# Fitting a nanobody to a helical face of a rubrerythrin domain

A helical surface keeps most of its backbone hydrogen bonds to itself, so a binder must recognize it through side chains. The site here, on a rubrerythrin diiron-binding domain-containing protein from unclassified Chlamydiota, mixes hydrophobic side chains with amides and charges of both signs. The problem is to cover the nonpolar groups while leaving the polar ones either a partner or access to water.

Target sequence: MISKEDAKNYLKKMLQIEIGMYNGYKDLDLKVKDPEFKTIFQKLMKDETEHAELVRKLMDLLDKSVK

Starting nanobody: QVQLVESGGGLVQPRGSLRLSCAASGFTLDNALVSWYRQAPGKEREMVSTILFSSSPTNYSDSVKGRFTISRDNAKNTVYLHMNSLKPEDTAVYYCNAISEDDTPWGQGTQVTVSS

Computed backbone of the complex, before any changes:
Amino acid sequence: MISKEDAKNYLKKMLQIEIGMYNGYKDLDLKVKDPEFKTIFQKLMKDETEHAELVRKLMDLLDKSVK
Amino acid sequence: QVQLVESGGGLVQPRGSLRLSCAASGFTLDNALVSWYRQAPGKEREMVSTILFSSSPTNYSDSVKGRFTISRDNAKNTVYLHMNSLKPEDTAVYYCNAISEDDTPWGQGTQVTVSS
């Protein structure tokens, strides 16, 4: 059983994780020269952007919840 | 030291415009979720607008959609809230908040008052 406040705090932490992973892949992309590695890091950056946006959507839905 | 500072609030006539600024120091807003909230006297704080990543869609509450615009200037490490067609019900203290990978600071707030 999870309270609305606990769920909000959990989602906030999940958002921070997704942002951190995006930043990590961005930093690696800037440091590597091999185009195959760059392609994969850029794909992972896109994936993390989508994940972060979904977490933001979950946070918005939770704020609108009457429970 | 991690800090957000709001500015640009003031007294404005109905249907007027204001631009609020949220400037960050000690961390970058590049890849943070930056949100504007407002709190009117006797009311709970409510979300106004959010922006995440420079290429991401912006979000607005229904009460401000079409009137307010949020934008980011990464070179200045600043997020703006452009407020148009202001109404007395927009009167509130406006706060910015950032969620970055390491920090979740709040600003001190800036007062916006829309008089009749």

All structures and outcomes below come from computer modelling, so they are plausible predictions that no measurement has confirmed. Residues are numbered sequentially along each chain, not by an antibody scheme. Each mutant is made from, and compared with, the working design, meaning the best one so far.

## CDR2 and the helix bearing the target's Arg56

I51E is predicted to impair binding. The binder's Ile51, in CDR2, only grazes the target's Arg56, and glutamate finds no lasting partner. CDR1 gains bonds to the target's Lys26 but loses packing against Leu15 and Tyr22, and the binder's Thr50 loses its hydrogen bond to Arg56. Position 51 usually faces a nanobody's core, so a charge there may disturb the loop's support. Isoleucine stays.

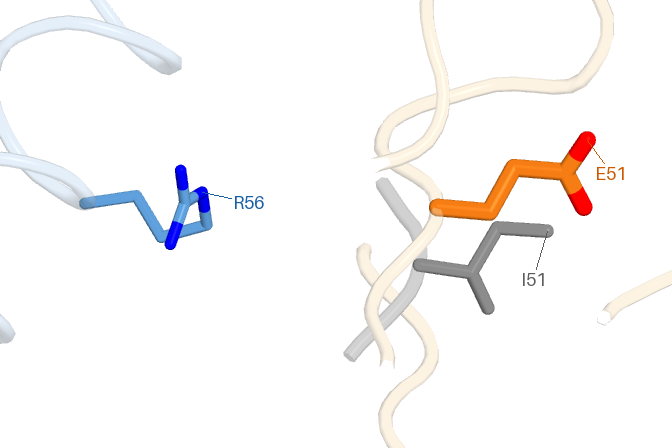
I51E beside the target's Arg56, with the old side chain in gray, the new one in orange and the target in blue. These views use one predicted model apiece and draw its polar contacts as dashes; the text follows the consensus of the predictions, so the two can differ.

Next door, L52V is predicted to be deleterious. The binder's Leu52 lies against the target's Ala52, Glu53 and Arg56, whereas valine meets Thr49 and Glu53. Hydrogen bonds to the target's Asn23 and Glu53 disappear elsewhere, although new bonds form to its Lys26. The shorter, β-branched valine probably fits this stretch of helix less well, and leucine is kept.

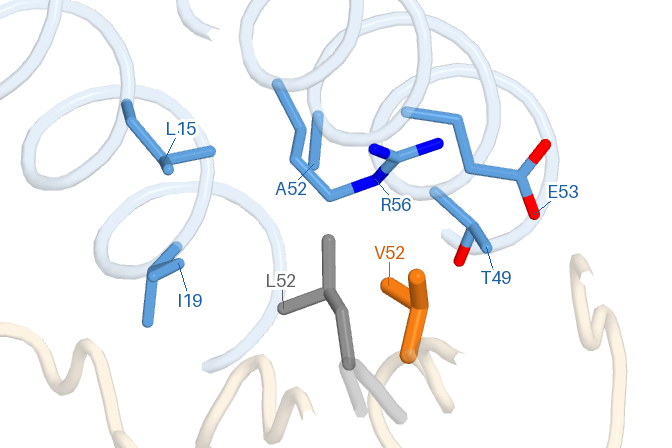
L52V among the target's Thr49, Ala52, Glu53 and Arg56.

With F53G, predicted binding is essentially unchanged. The binder's Phe53 rests on the target's Tyr22, Thr49 and Ala52, while glycine merely brushes Tyr22. The nanobody shifts, giving up some contacts as its Asp30 gains a salt bridge and a backbone hydrogen bond to the target's Lys26. These may offset the missing ring. The edit is not adopted.

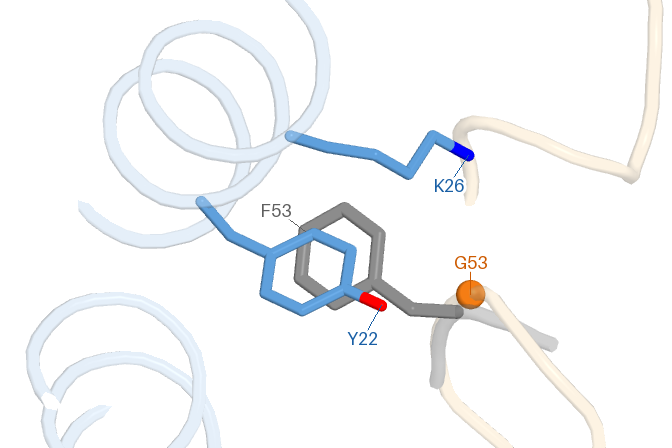
F53G near the target's Tyr22 and Lys26, with the old binder laid onto the new pose.

## CDR3 opposite the target's Ile19 and Gly20

E101G is predicted to be strongly harmful. The binder's Glu101 lies across the target's Ile19 and Gly20 and hydrogen-bonds to Asn23. The glycine mutant has no reliably placed complex, so its contacts cannot explain the result. Glycine both removes a side chain and frees the backbone, and a looser CDR3 is one possible cause. The edit is discarded.

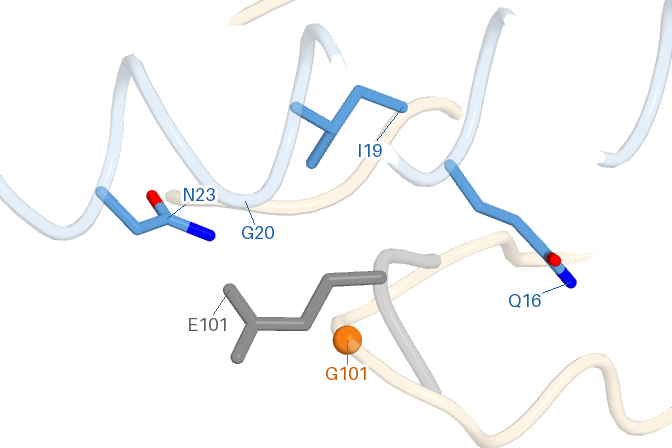
E101G with the target's Gln16, Ile19, Gly20 and Asn23.

## CDR1 across the two helices

L33W is predicted to reduce binding. The binder's Leu33 touches the target's Leu15 on one helix and Arg56 on the other. Tryptophan keeps both and also reaches the target's Met59, but the binder's Thr50 and Pro57 lose their hydrogen bonds to Arg56. The bulky indole may push the arginine away from those partners, so wider contact need not mean better fit. Leucine remains.

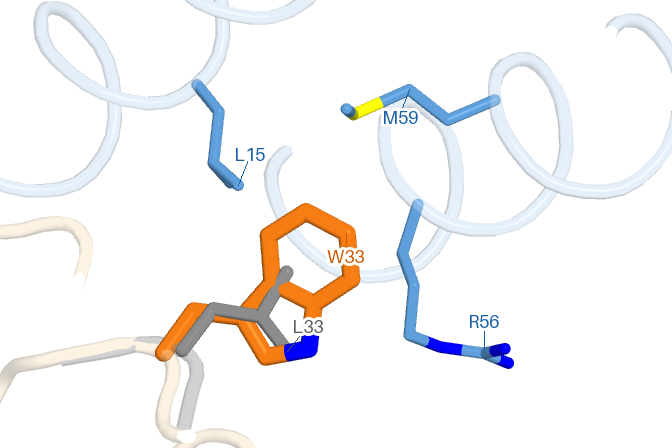
L33W against the target's Leu15, Arg56 and Met59.

At the same position, L33P is predicted to be severely deleterious. Where leucine spans the target's Leu15 and Arg56, proline yields no dependable binding arrangement. It lacks a backbone NH and restricts backbone angles, which could distort the strand leaving CDR1. It is not carried forward.

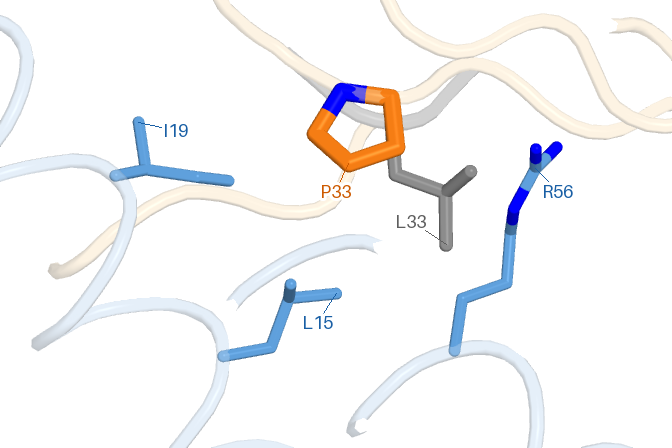
L33P laid onto the earlier design's pose, near the target's Leu15, Ile19 and Arg56.

N31D is predicted to be neutral. The binder's Asn31 leans on the target's Tyr22 and hydrogen-bonds to Asn23. Aspartate, almost the same shape, keeps the tyrosine contact and trades the hydrogen bond for a salt bridge with the target's Lys26. The binder's Pro57 also loses its backbone bond to the target's Arg56. Gains and losses appear to cancel, and asparagine stays.

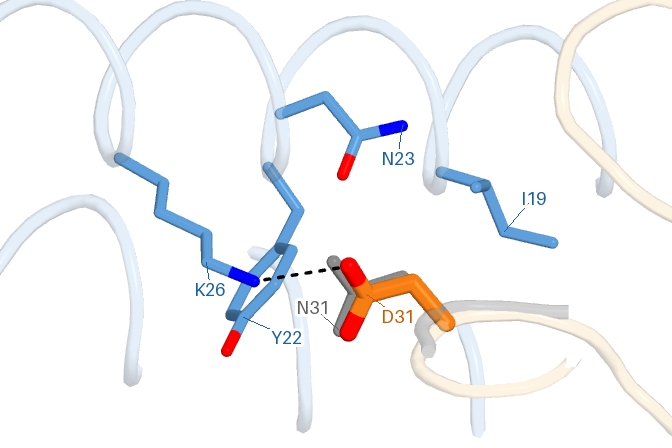
N31D beside the target's Tyr22, Asn23 and Lys26.

## Charge at the edge and the center of the site

D103E, in CDR3, is predicted to be harmless, though it brings no gain. The binder's Asp103 scarcely reaches the target's Gln16, and the same is true of glutamate. A carboxylate that probably faces water has little to gain from an extra methylene. The working design is unaltered.

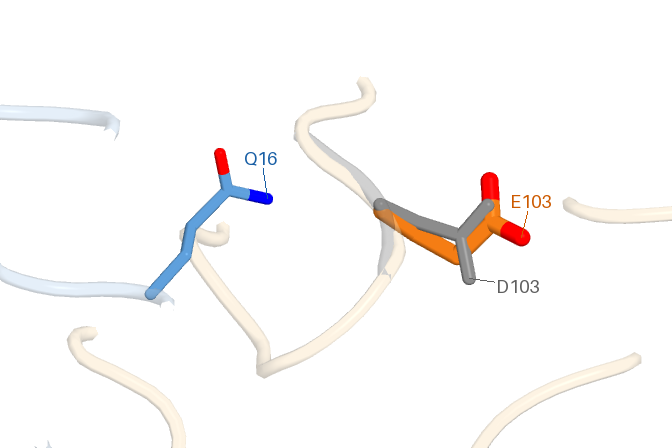
D103E near the target's Gln16.

Back in CDR2, L52K is predicted to impair binding greatly. Leucine sits against the target's Ala52, Glu53 and Arg56, but with lysine no trustworthy pose emerges. Although Glu53 might seem a natural partner, the likely cost is burying a positive charge close to the arginine. Together with the valine mutant, this suggests that both leucine's shape and its nonpolar character matter. Leucine is retained.

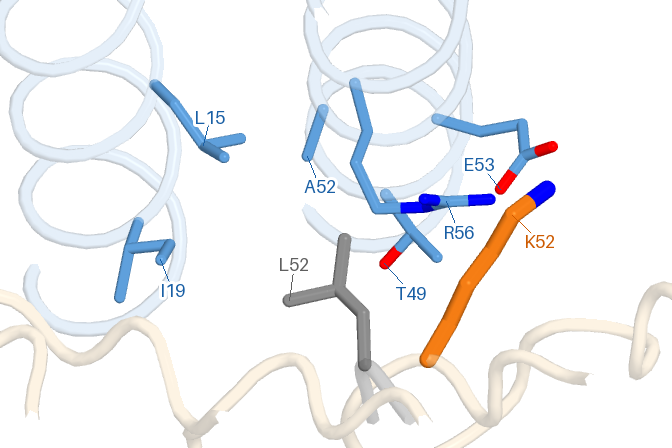
L52K among the target's Ala52, Glu53 and Arg56.

## Around the target's Ile19

With E101A, predicted binding is improved. Alanine gives up glutamate's packing on the target's Ile19 and Gly20 and its hydrogen bond to Asn23, and only skims that surface. Elsewhere the binder's Phe53 settles against the target's Ile19, and its Asn59 against the target's Arg56, while several CDR2 hydrogen bonds are lost.

The glutamate is therefore dispensable. Alanine may avoid the cost of partly shielding a charge from water while keeping the backbone restraint that glycine lacks. E101A enters the working design.

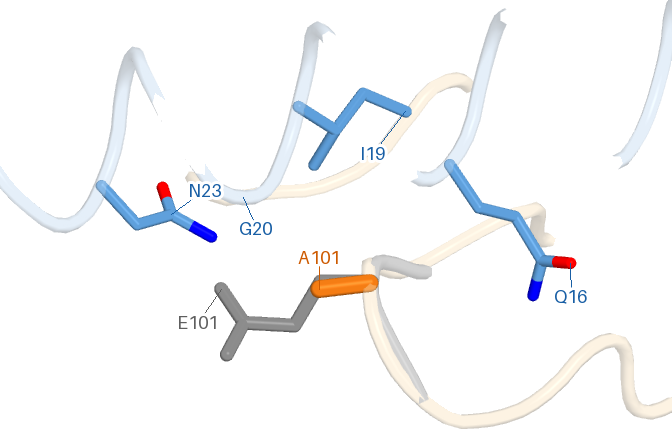
E101A opposite the target's Gln16, Ile19, Gly20 and Asn23.

On this new background, L33I is predicted to be harmful. This CDR1 side chain keeps the target's Leu15 but exchanges Arg56 for Ile19. The binder's Asn59 also stops packing against that arginine, although its Thr50 regains a hydrogen bond there. Leucine and isoleucine are the same size, so the position of the branch probably matters. Leucine stays.

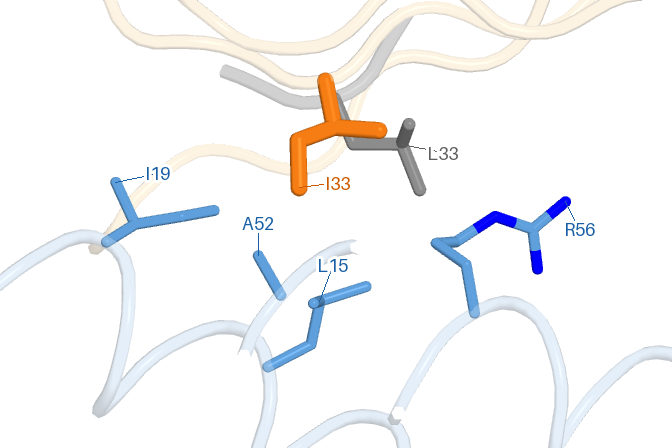
L33I with the target's Leu15, Ile19, Ala52 and Arg56.

F53W, in CDR2, is predicted to be deleterious. The binder's Phe53 now touches the target's Ile19, Tyr22 and Thr49. Tryptophan keeps these, adds Ala52 and hydrogen-bonds to Thr49. However, the binder's Leu52 comes off the target's Ala52, and its Thr104 off the target's Lys12. The larger ring may win its contacts at the expense of the overall fit, and it is not adopted.

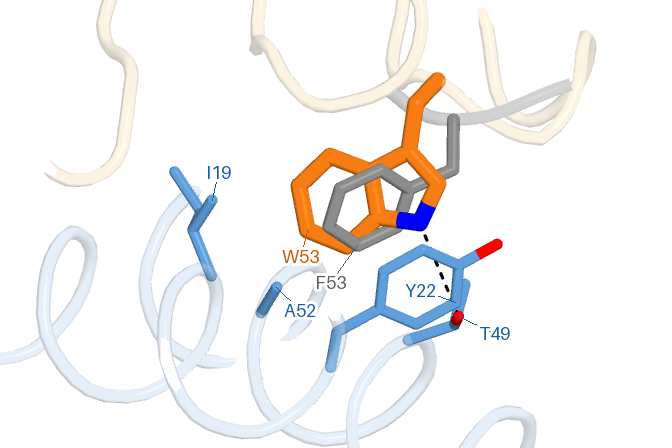
F53W against the target's Ile19, Tyr22, Thr49 and Ala52.

## Hydroxyl side chains in CDR2 and CDR3

T50Q is predicted to reduce binding sharply. The binder's Thr50, at the start of CDR2, is tucked against the target's Arg56. Glutamine instead hydrogen-bonds to the target's Glu53, and the nanobody docks differently. The longer side chain may not fit the earlier arrangement, and its new bond does not compensate. Threonine is kept.

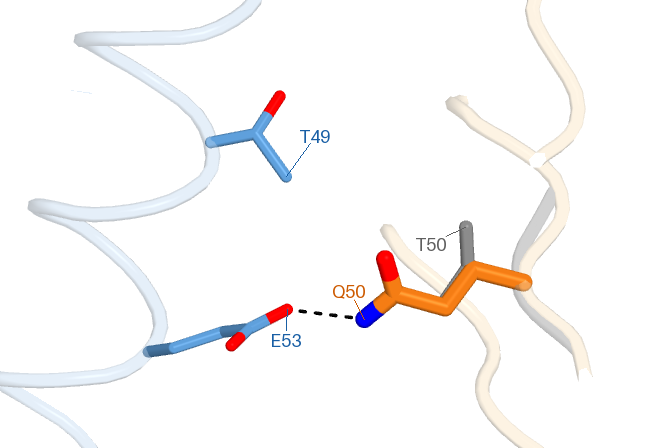
T50Q near the target's Thr49 and Glu53, with the old binder laid onto the new pose.

T104E leaves predicted binding about the same. The binder's Thr104, in CDR3, contacts the target's Lys12, and glutamate preserves that contact while adding a salt bridge. Ion pairs at the edge of an interface often yield little because water already solvates both charges well, which may be the case here. The edit is left out.

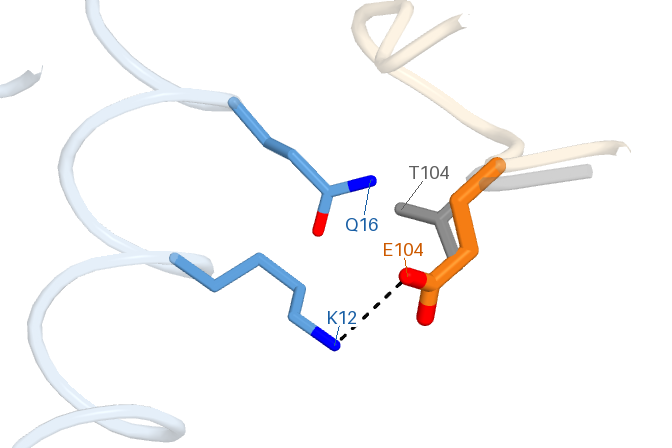
T104E beside the target's Lys12 and Gln16.

S100T is predicted to be beneficial. This CDR3 residue hydrogen-bonds through its backbone to the target's Gln16 both before and after the edit. The gains lie elsewhere: the binder's Ile99 now meets the target's Ile19, and its Asn31 forms a backbone hydrogen bond with the target's Asn23. Threonine's branch may steady the loop in a shape that seats these residues better. S100T joins E101A in the working design.

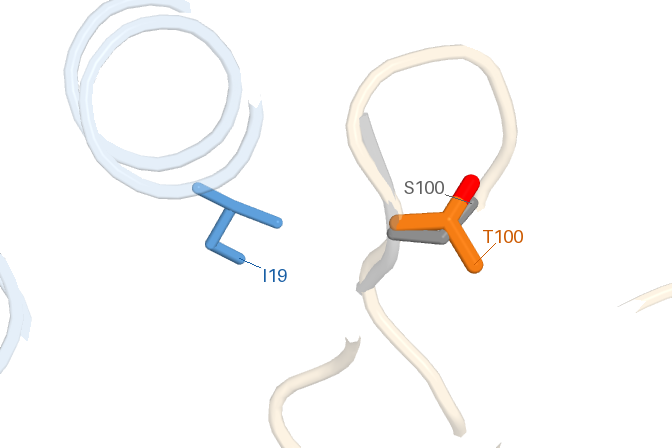
S100T near the target's Ile19.

## CDR2 from the target's Tyr22 to its Glu53

F53Y is predicted to be highly deleterious. Like phenylalanine, tyrosine touches the target's Ile19 and Tyr22, but it loses Thr49. The contacts that arrived with S100T vanish too. The added hydroxyl may be hard to accommodate between the helices. Since glycine is tolerated on the starting background and tryptophan is disfavored, this position seems more sensitive to added bulk or polarity than to removal of the ring. Phenylalanine stays.

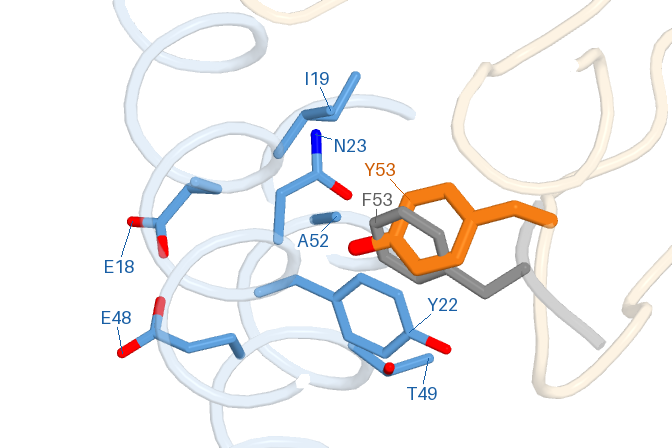
F53Y among the target's Ile19, Tyr22, Glu48, Thr49 and Ala52.

P57S is predicted to improve binding. The binder's Pro57 rests against the target's Glu53 but cannot donate a hydrogen bond. Serine does form one with that glutamate, and the binder's Leu52 gains packing against the target's Thr49. A small donor plausibly suits the carboxylate better, and removing the proline ring may also let CDR2 settle. The edit is carried forward.

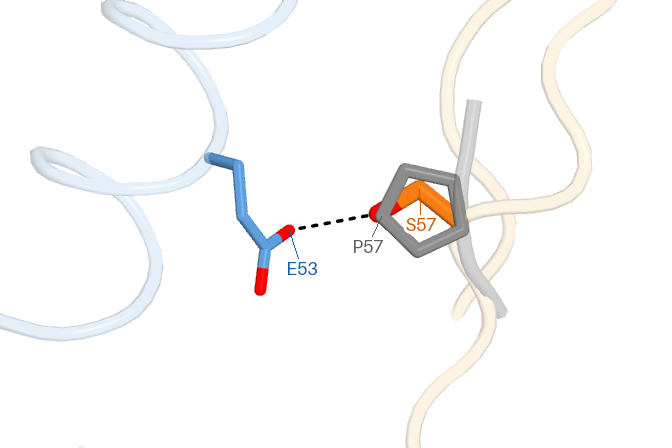
P57S beside the target's Glu53.

## The whole interface

The best design combines P57S, S100T and E101A. Its predicted binding is greatly improved over the start, and its interface is modelled with confidence.

Final sequence: QVQLVESGGGLVQPRGSLRLSCAASGFTLDNALVSWYRQAPGKEREMVSTILFSSSSTNYSDSVKGRFTISRDNAKNTVYLHMNSLKPEDTAVYYCNAITADDTPWGQGTQVTVSS

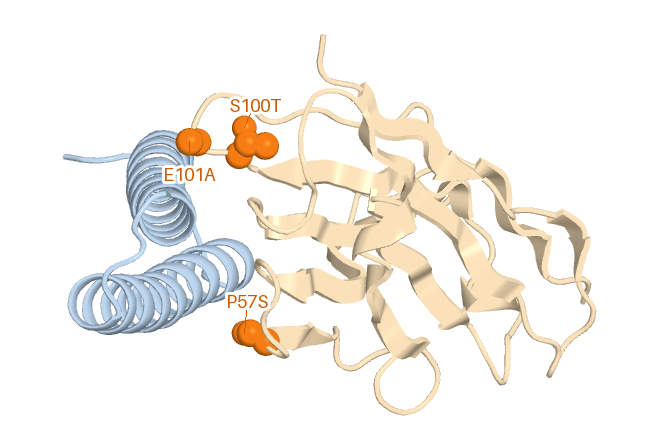
The final complex, with the target in pale blue, the binder in pale orange and the side chains that differ from the start as orange spheres.

The predictions favor a nonpolar center of closely matched shape. The binder's Leu33 and Thr50 lie against the target's Arg56, while its Leu52, Phe53 and Ile99 together cover the target's Leu15, Ile19, Tyr22, Thr49 and Ala52. Polar partners surround this center: the binder's Asp30 and Asn31 engage the target's Lys26, and its Asn59 bonds to the target's Glu53 and Arg56.

Among the side chains tried on the binder, the predictions prefer leucine at 33 and 52, compact threonine at 50 and 100, a small hydrogen-bond donor at 57 and alanine at 101. At 53 they favor nothing larger or more polar than phenylalanine. They disfavor glutamate at 51, lysine or valine at 52, glutamine at 50, proline or a reshaped side chain at 33, and glycine at 101. Extra salt bridges to the target's outlying lysines bring no predicted gain, whereas small edits that appear to help the existing hydrophobic residues settle onto the helices do.